Engineer: The target is a polyketide cyclase/dehydrase.

Target sequence: MAGTTVVERTERIAATPEELQRRLADLPGWIDWSPWEGLDPDLHREYSGEPGTVGSSYAWSGNRKAGAGRMEVTAVDPDGVGIALDFTKPFRSTNAIRFVLTPEGDGTRVIWRMEGPRTLMTRLFNVEKLVGPDFEKGLRQLKQVVEG

Starting binder: NDSGISFALYALGSGLFVEPESDEESKAEVRAVARWLREYIREYEDDPDSAGLVRAARRQLRKAERFLQ

A model of the two together, with the target as the first chain:
């Protein structure tokens, strides 16, 4: 019964892995592309640490649409960025985000992967299908920001 | 547009017991989700900017209710 729920989506972006690494590790900069922006116009946000570095973090608290949680950069490597994603509302949960950056032609193939525990709720609600479109939207918006 | 509800619902599902000890614990978890979904719907059902999110919440609530039958 124990296991892992995985959500993964891919996009090709015409930018270097280094430029994408910098943007993905820059938690304050996520406001420009994140698929979850706009859920609460009064969202409370707190940033800590130097953007782009391991240990830098972002905490939010908002309405029922936005919930509450925290992200922390756990790794910044030539081939990717790791981020811990912890929710505190509606309930506590832990998830691991990994962006994998692979050179591809004159651009980069970006994989957005998230892993979390496999629970009754993730099975009942088919959470993989609910979250995947968010990742697709976020990757498309990131592509627009970087390429435009 | 289902983006907001998907994110919050994943957080809710990820926070419940990984291995419930009984059918009663399983139903208690699903009742908590259903209660949260009903509150979500009640709060936003008259907001035209949230119509897509409310439709998504109603779909998830039906899943929860079916489980509890």

Analyst: Every structure and outcome here is predicted; nothing comes from measurement.

Engineer: The first round is S6D/F7P. Binder S6 hydrogen-bonds to target L130's backbone, and F7 rests against target W36, W60 and F87. How does the variant stack up against the start?

Analyst: Roughly level in predicted binding, so the start remains the running best. D6 grazes target K65, while P7 meets target W36 and L39. New contacts from binder I5 may offset those lost.

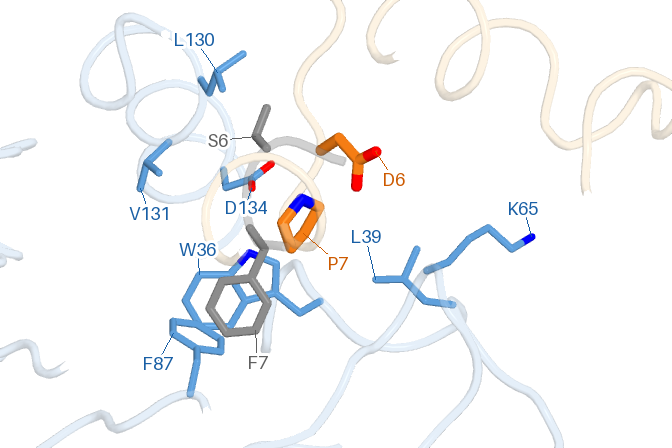
S6D/F7P near target W36, L39, K65 and L130, with old side chains gray, new ones orange and target residues blue. These views use one predicted model apiece and draw its polar contacts as dashes; the text follows the consensus of the predictions, so the two can differ.

Engineer: Binder W36 lies against target R64 and P90, and K63 against target F125. Does W36Q/K63L strengthen or weaken the complex?

Analyst: It is predicted to weaken it. No reliable pose emerges, so losing the tryptophan's broad surface is only a possible cause.

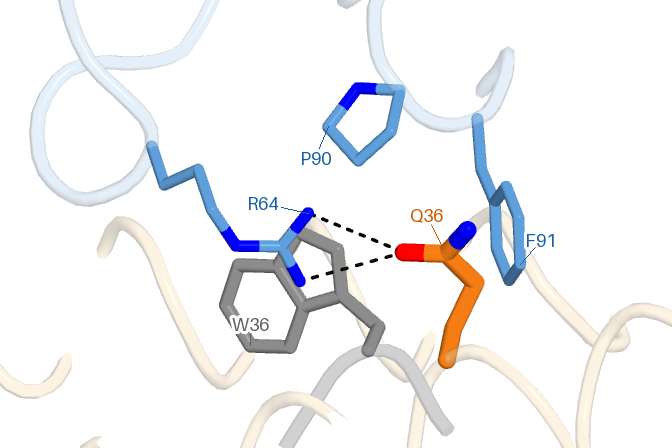
W36Q beside target R64, P90 and F91.

Engineer: Binder Y44 touches target K65. How would you characterise the impact of Y44W on the bound state?

Analyst: Its computed stability is essentially unaltered, so tyrosine stays. Tryptophan keeps target K65 and adds N63, apparently to little benefit.

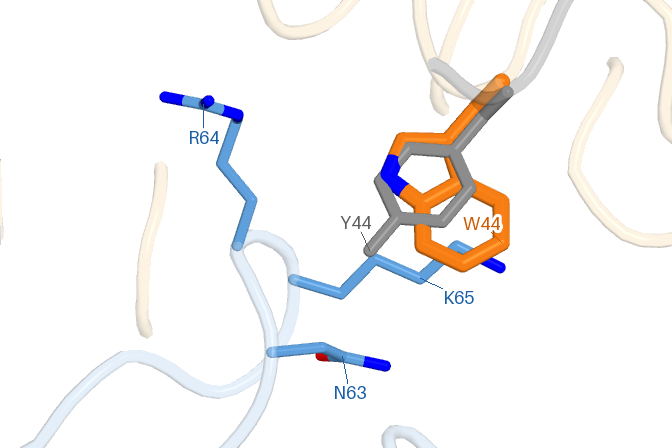
Y44W beside target N63, R64 and K65.

Engineer: Binder Q60 contacts target F125 and L130. Rank Q60W against the running best: which binds more strongly?

Analyst: Neither; they look equivalent in the predictions, and glutamine stays. The ring meets the same partners, suggesting extra bulk adds little.

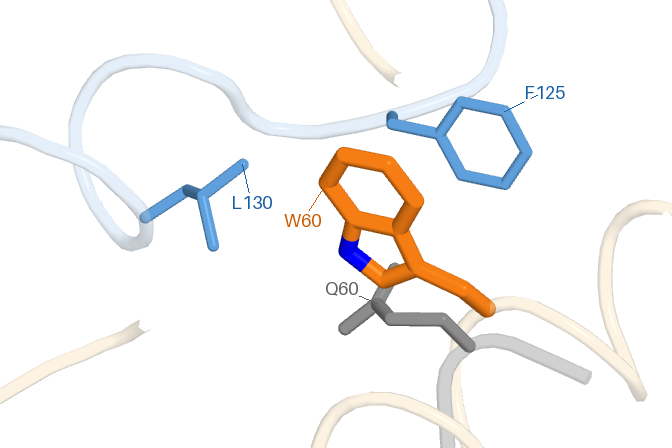
Q60W beside target F125 and L130.

Engineer: Binder L12 sits against target P90 and F91, and Y44 against target K65. Is L12R/Y44H a stronger binder?

Analyst: No, it's predicted to be weaker, with no dependable pose. A charge may suit that nonpolar patch poorly, but either swap could be responsible.

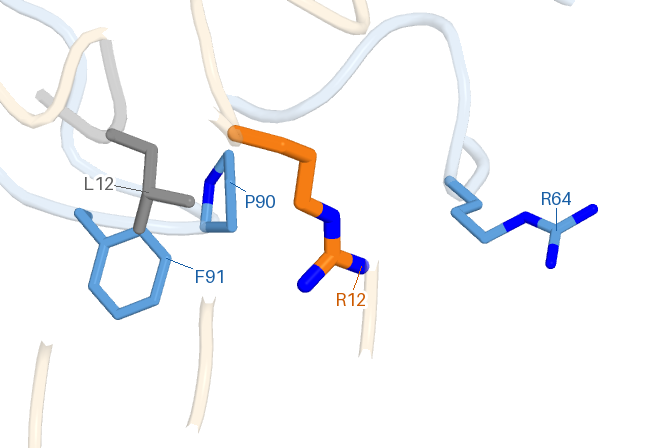
L12R near target R64, P90 and F91.

Engineer: Binder F7, in the first helix, still contacts target W36, W60 and F87. Tell me whether F7P alone affects binding.

Analyst: It seems to: predicted binding improves greatly, making this the running best. The binder shifts, leaving P7 brushing target K65 and A66. Binder S14 forms a backbone hydrogen bond with target R92, though binder Y10 loses target N95. Proline may favor the helix's start and a better fit. The comparison with round one suggests S6D cancels that gain.

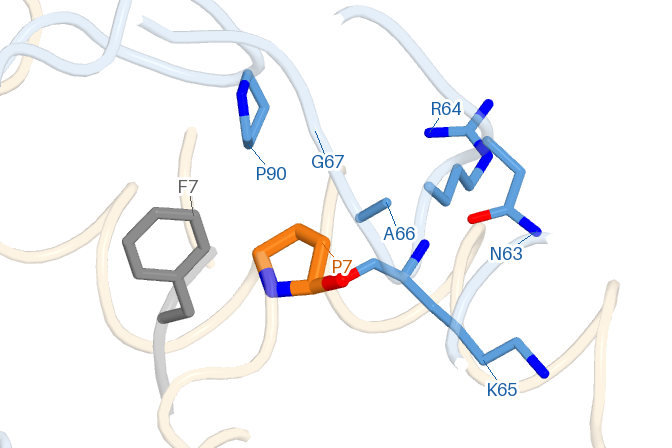
F7P near target K65 and A66, with the old binder laid onto the new pose.

Engineer: Binder A11 has no consistent partner, while Y40 lies along target R64 and K65. How does A11W/Y40R compare with the running best?

Analyst: Far behind on predicted binding, without a trustworthy pose. Tryptophan might crowd the interface, and arginine might repel those positive residues.

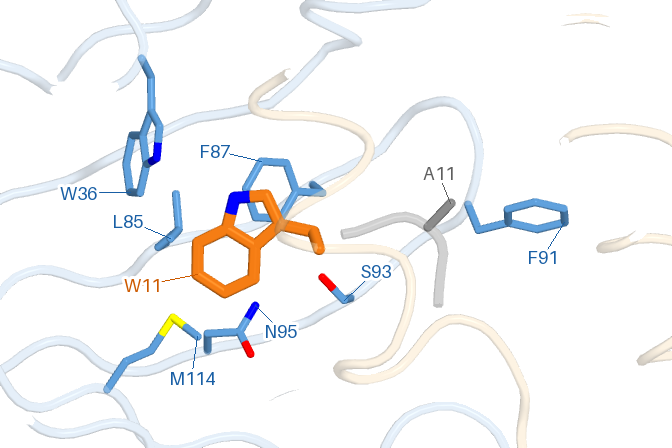
A11W near target F87, F91 and N95, with the variant laid onto the earlier pose.

Engineer: Binder G13 skims target R92, S93 and T119; F17 has no lasting contact. Does G13L/F17Q strengthen or weaken the complex?

Analyst: It strengthens the modelled complex, and both swaps carry forward. In a shifted pose, L13 meets target M121, F125 and V127, and its backbone hydrogen-bonds to target T119, which Q17 brushes. Covering that hydrophobic patch plausibly helps, though neither swap is isolated.

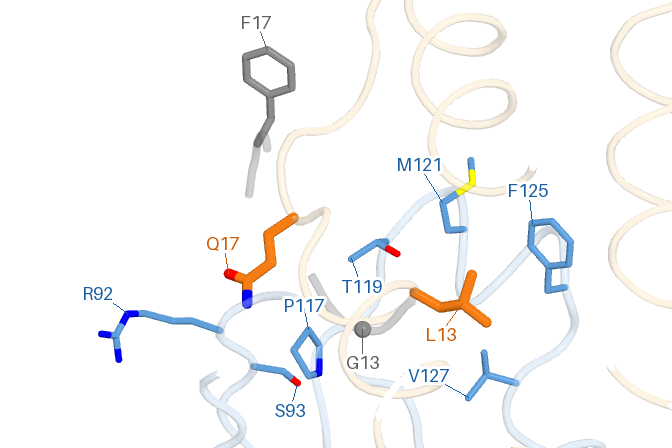
G13L/F17Q near target T119, M121, F125 and V127.

Engineer: Binder Y10 now nestles among target F87, N95, M114, V127 and V131, hydrogen-bonding to N95. What does Y10S do to the bound state?

Analyst: It is predicted to destabilise it. Serine only grazes target V127 and V131, and binder L13 loses contacts too. Serine is probably too short to fill the pocket or reach the polar partner.

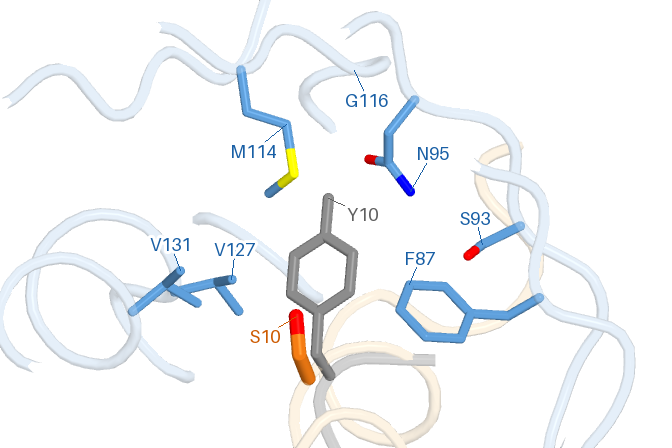
Y10S among target F87, N95, M114, V127 and V131.

Engineer: Binder G15 lightly touches target F91, R92 and S93, and A64 contacts target F125. Which binds more strongly, G15W/A64I or the running best?

Analyst: The running best, by a wide predicted margin. W15 meets target F91 and I64 adds target M121, but binder L13 loses target M121 and V127. Added bulk may disrupt neighbouring packing, or the loop may need glycine's flexibility.

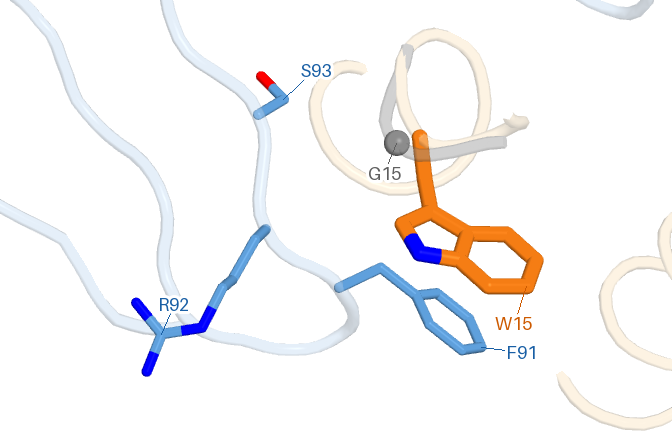
G15W beside target F91, R92 and S93.

Engineer: Binder Q60 touches target F125 and L130, and binder K63 shares F125. Is Q60F/K63Y a stronger binder?

Analyst: No, it's expected to be far weaker. F60 meets target L124 and F125, and Y63 target L120 and L124, while binder V33 and A64 lose F125. Since Q60W is tolerated earlier, K63Y or the combination may be what disturbs this patch.

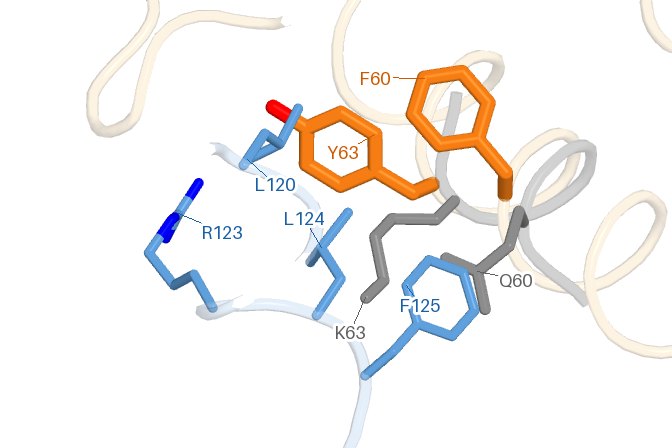
Q60F/K63Y near target L120, L124 and F125, with the old binder laid onto the new pose.

Engineer: Binder L12 rests on target F91, and E29 on target M121. Tell me whether L12A/E29M affects binding.

Analyst: It seems to: computed binding improves, giving a new running best. Both positions keep their partners. Binder Q17 gains target S93 and a hydrogen bond to the T94 backbone, while binder L13 loses target T119, M121 and V127. Methionine may suit its nonpolar partner better than glutamate, and alanine may let the helix resettle; their contributions can't be separated.

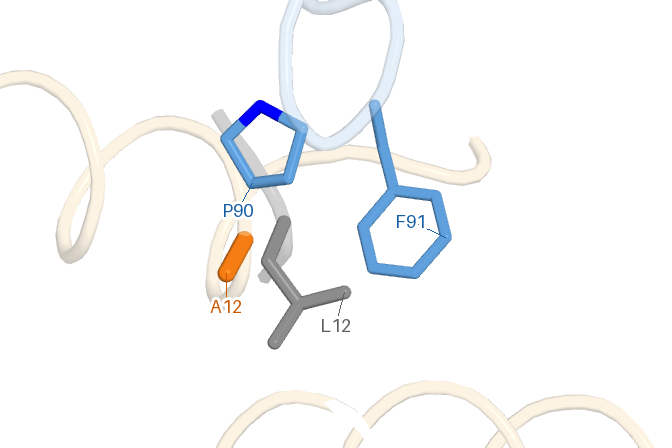
L12A beside target P90 and F91.

Engineer: Binder S26 just reaches target L120. How does S26A stack up?

Analyst: Roughly level in predicted binding, so serine stays. Alanine makes the same glancing contact, suggesting the hydroxyl matters little.

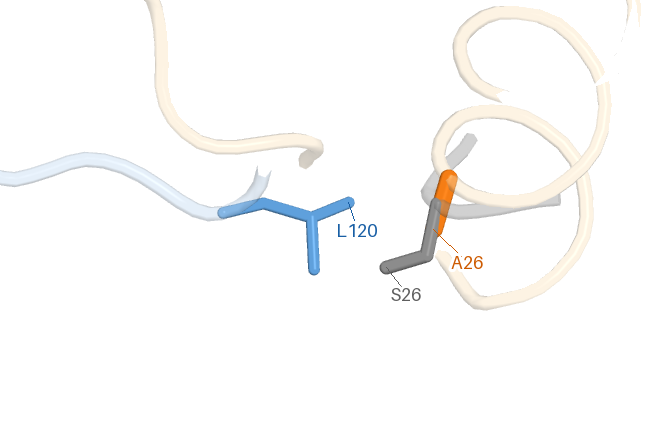
S26A beside target L120.

Engineer: Binder A12 contacts target F91, and Y40 target R64 and K65. Does A12L/Y40R strengthen or weaken the complex?

Analyst: It greatly weakens the predicted complex. L12 keeps target F91, but R40 puts positive charge beside target R64, which loses its salt bridge to binder E39 and its backbone hydrogen bond to binder Y44. Repulsion would fit both Y40R variants, although neither isolates that swap.

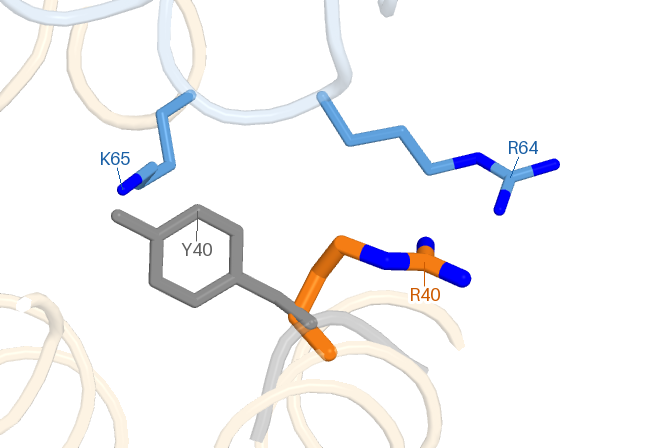
Y40R beside target R64 and K65.

Engineer: Binder S6 now hydrogen-bonds to target K65's backbone. Binder E19 touches target T119, bonds to the L120 backbone and forms a salt bridge with R123. How would you characterise S6N/E19R?

Analyst: The modelled bound state is destabilised. N6 keeps its hydrogen bond and adds target L39, but R19 finds no stable partner. The charge reversal is therefore the likelier cause.

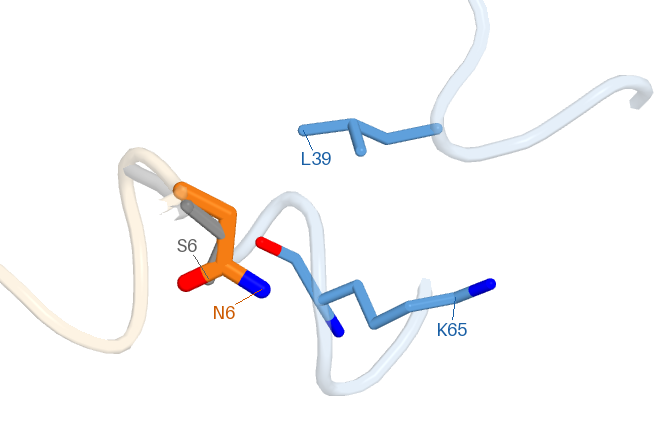
S6N beside target L39 and K65.

Engineer: Binder A8 and L53 both touch target K65, with A8 also bonding backbone to backbone. Rank A8L/L53P against the running best.

Analyst: The running best is predicted to bind far more strongly. L8 spreads across target R64, K65, A66 and P90, but binder P53, S6 and Y40 all lose K65. Proline may distort the third helix, and leucine may crowd the target's loop.

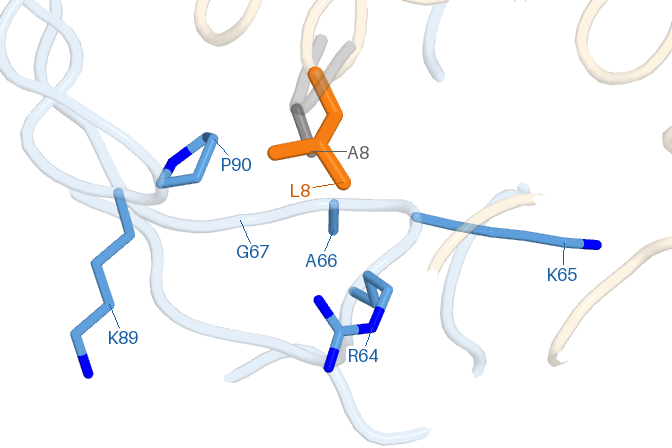
A8L near target R64, K65, A66 and P90.

Engineer: Which design is best overall?

Analyst: The one carrying F7P/L12A/G13L/F17Q/E29M, predicted to bind far better than the start: NDSGISPALYAALSGLQVEPESDEESKAMVRAVARWLREYIREYEDDPDSAGLVRAARRQLRKAERFLQ

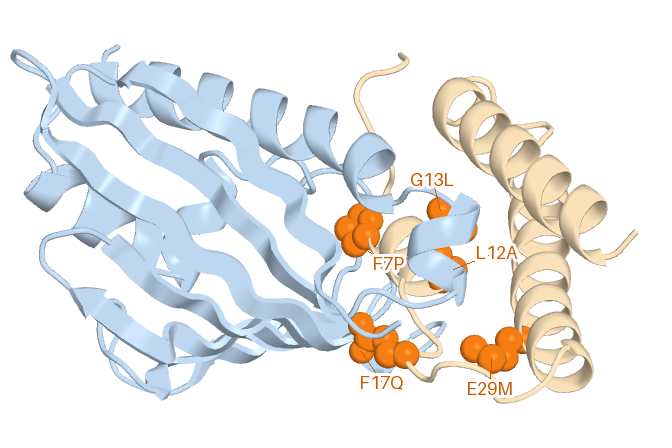
The final complex, with the target pale blue, the binder pale orange and side chains that differ from the start as orange spheres.

Engineer: What does this target want from a binder?

Analyst: The predictions favor proline at binder position 7, which ends up against target W36, L39 and F87, and tyrosine at 10, filling a largely nonpolar pocket while bonding to target N95. Single swaps support both.

Paired swaps suggest hydrophobic L13 and M29 against target F125 and M121, small A12 against target F91, and polar Q17 beside target T94. The target's positive residues appear to want acidic or aromatic partners: binder E19 for target R123, and binder E39, E43, Y40 and Y44 around target R64 and K65.

With the same caution, the predictions disfavor arginine at binder positions 12, 19 and 40, bulk at 8, 11 and 15, proline at 53, and aromatic rings at both 60 and 63. Extra contacts alone do not ensure better predicted binding, especially when neighbouring residues lose theirs.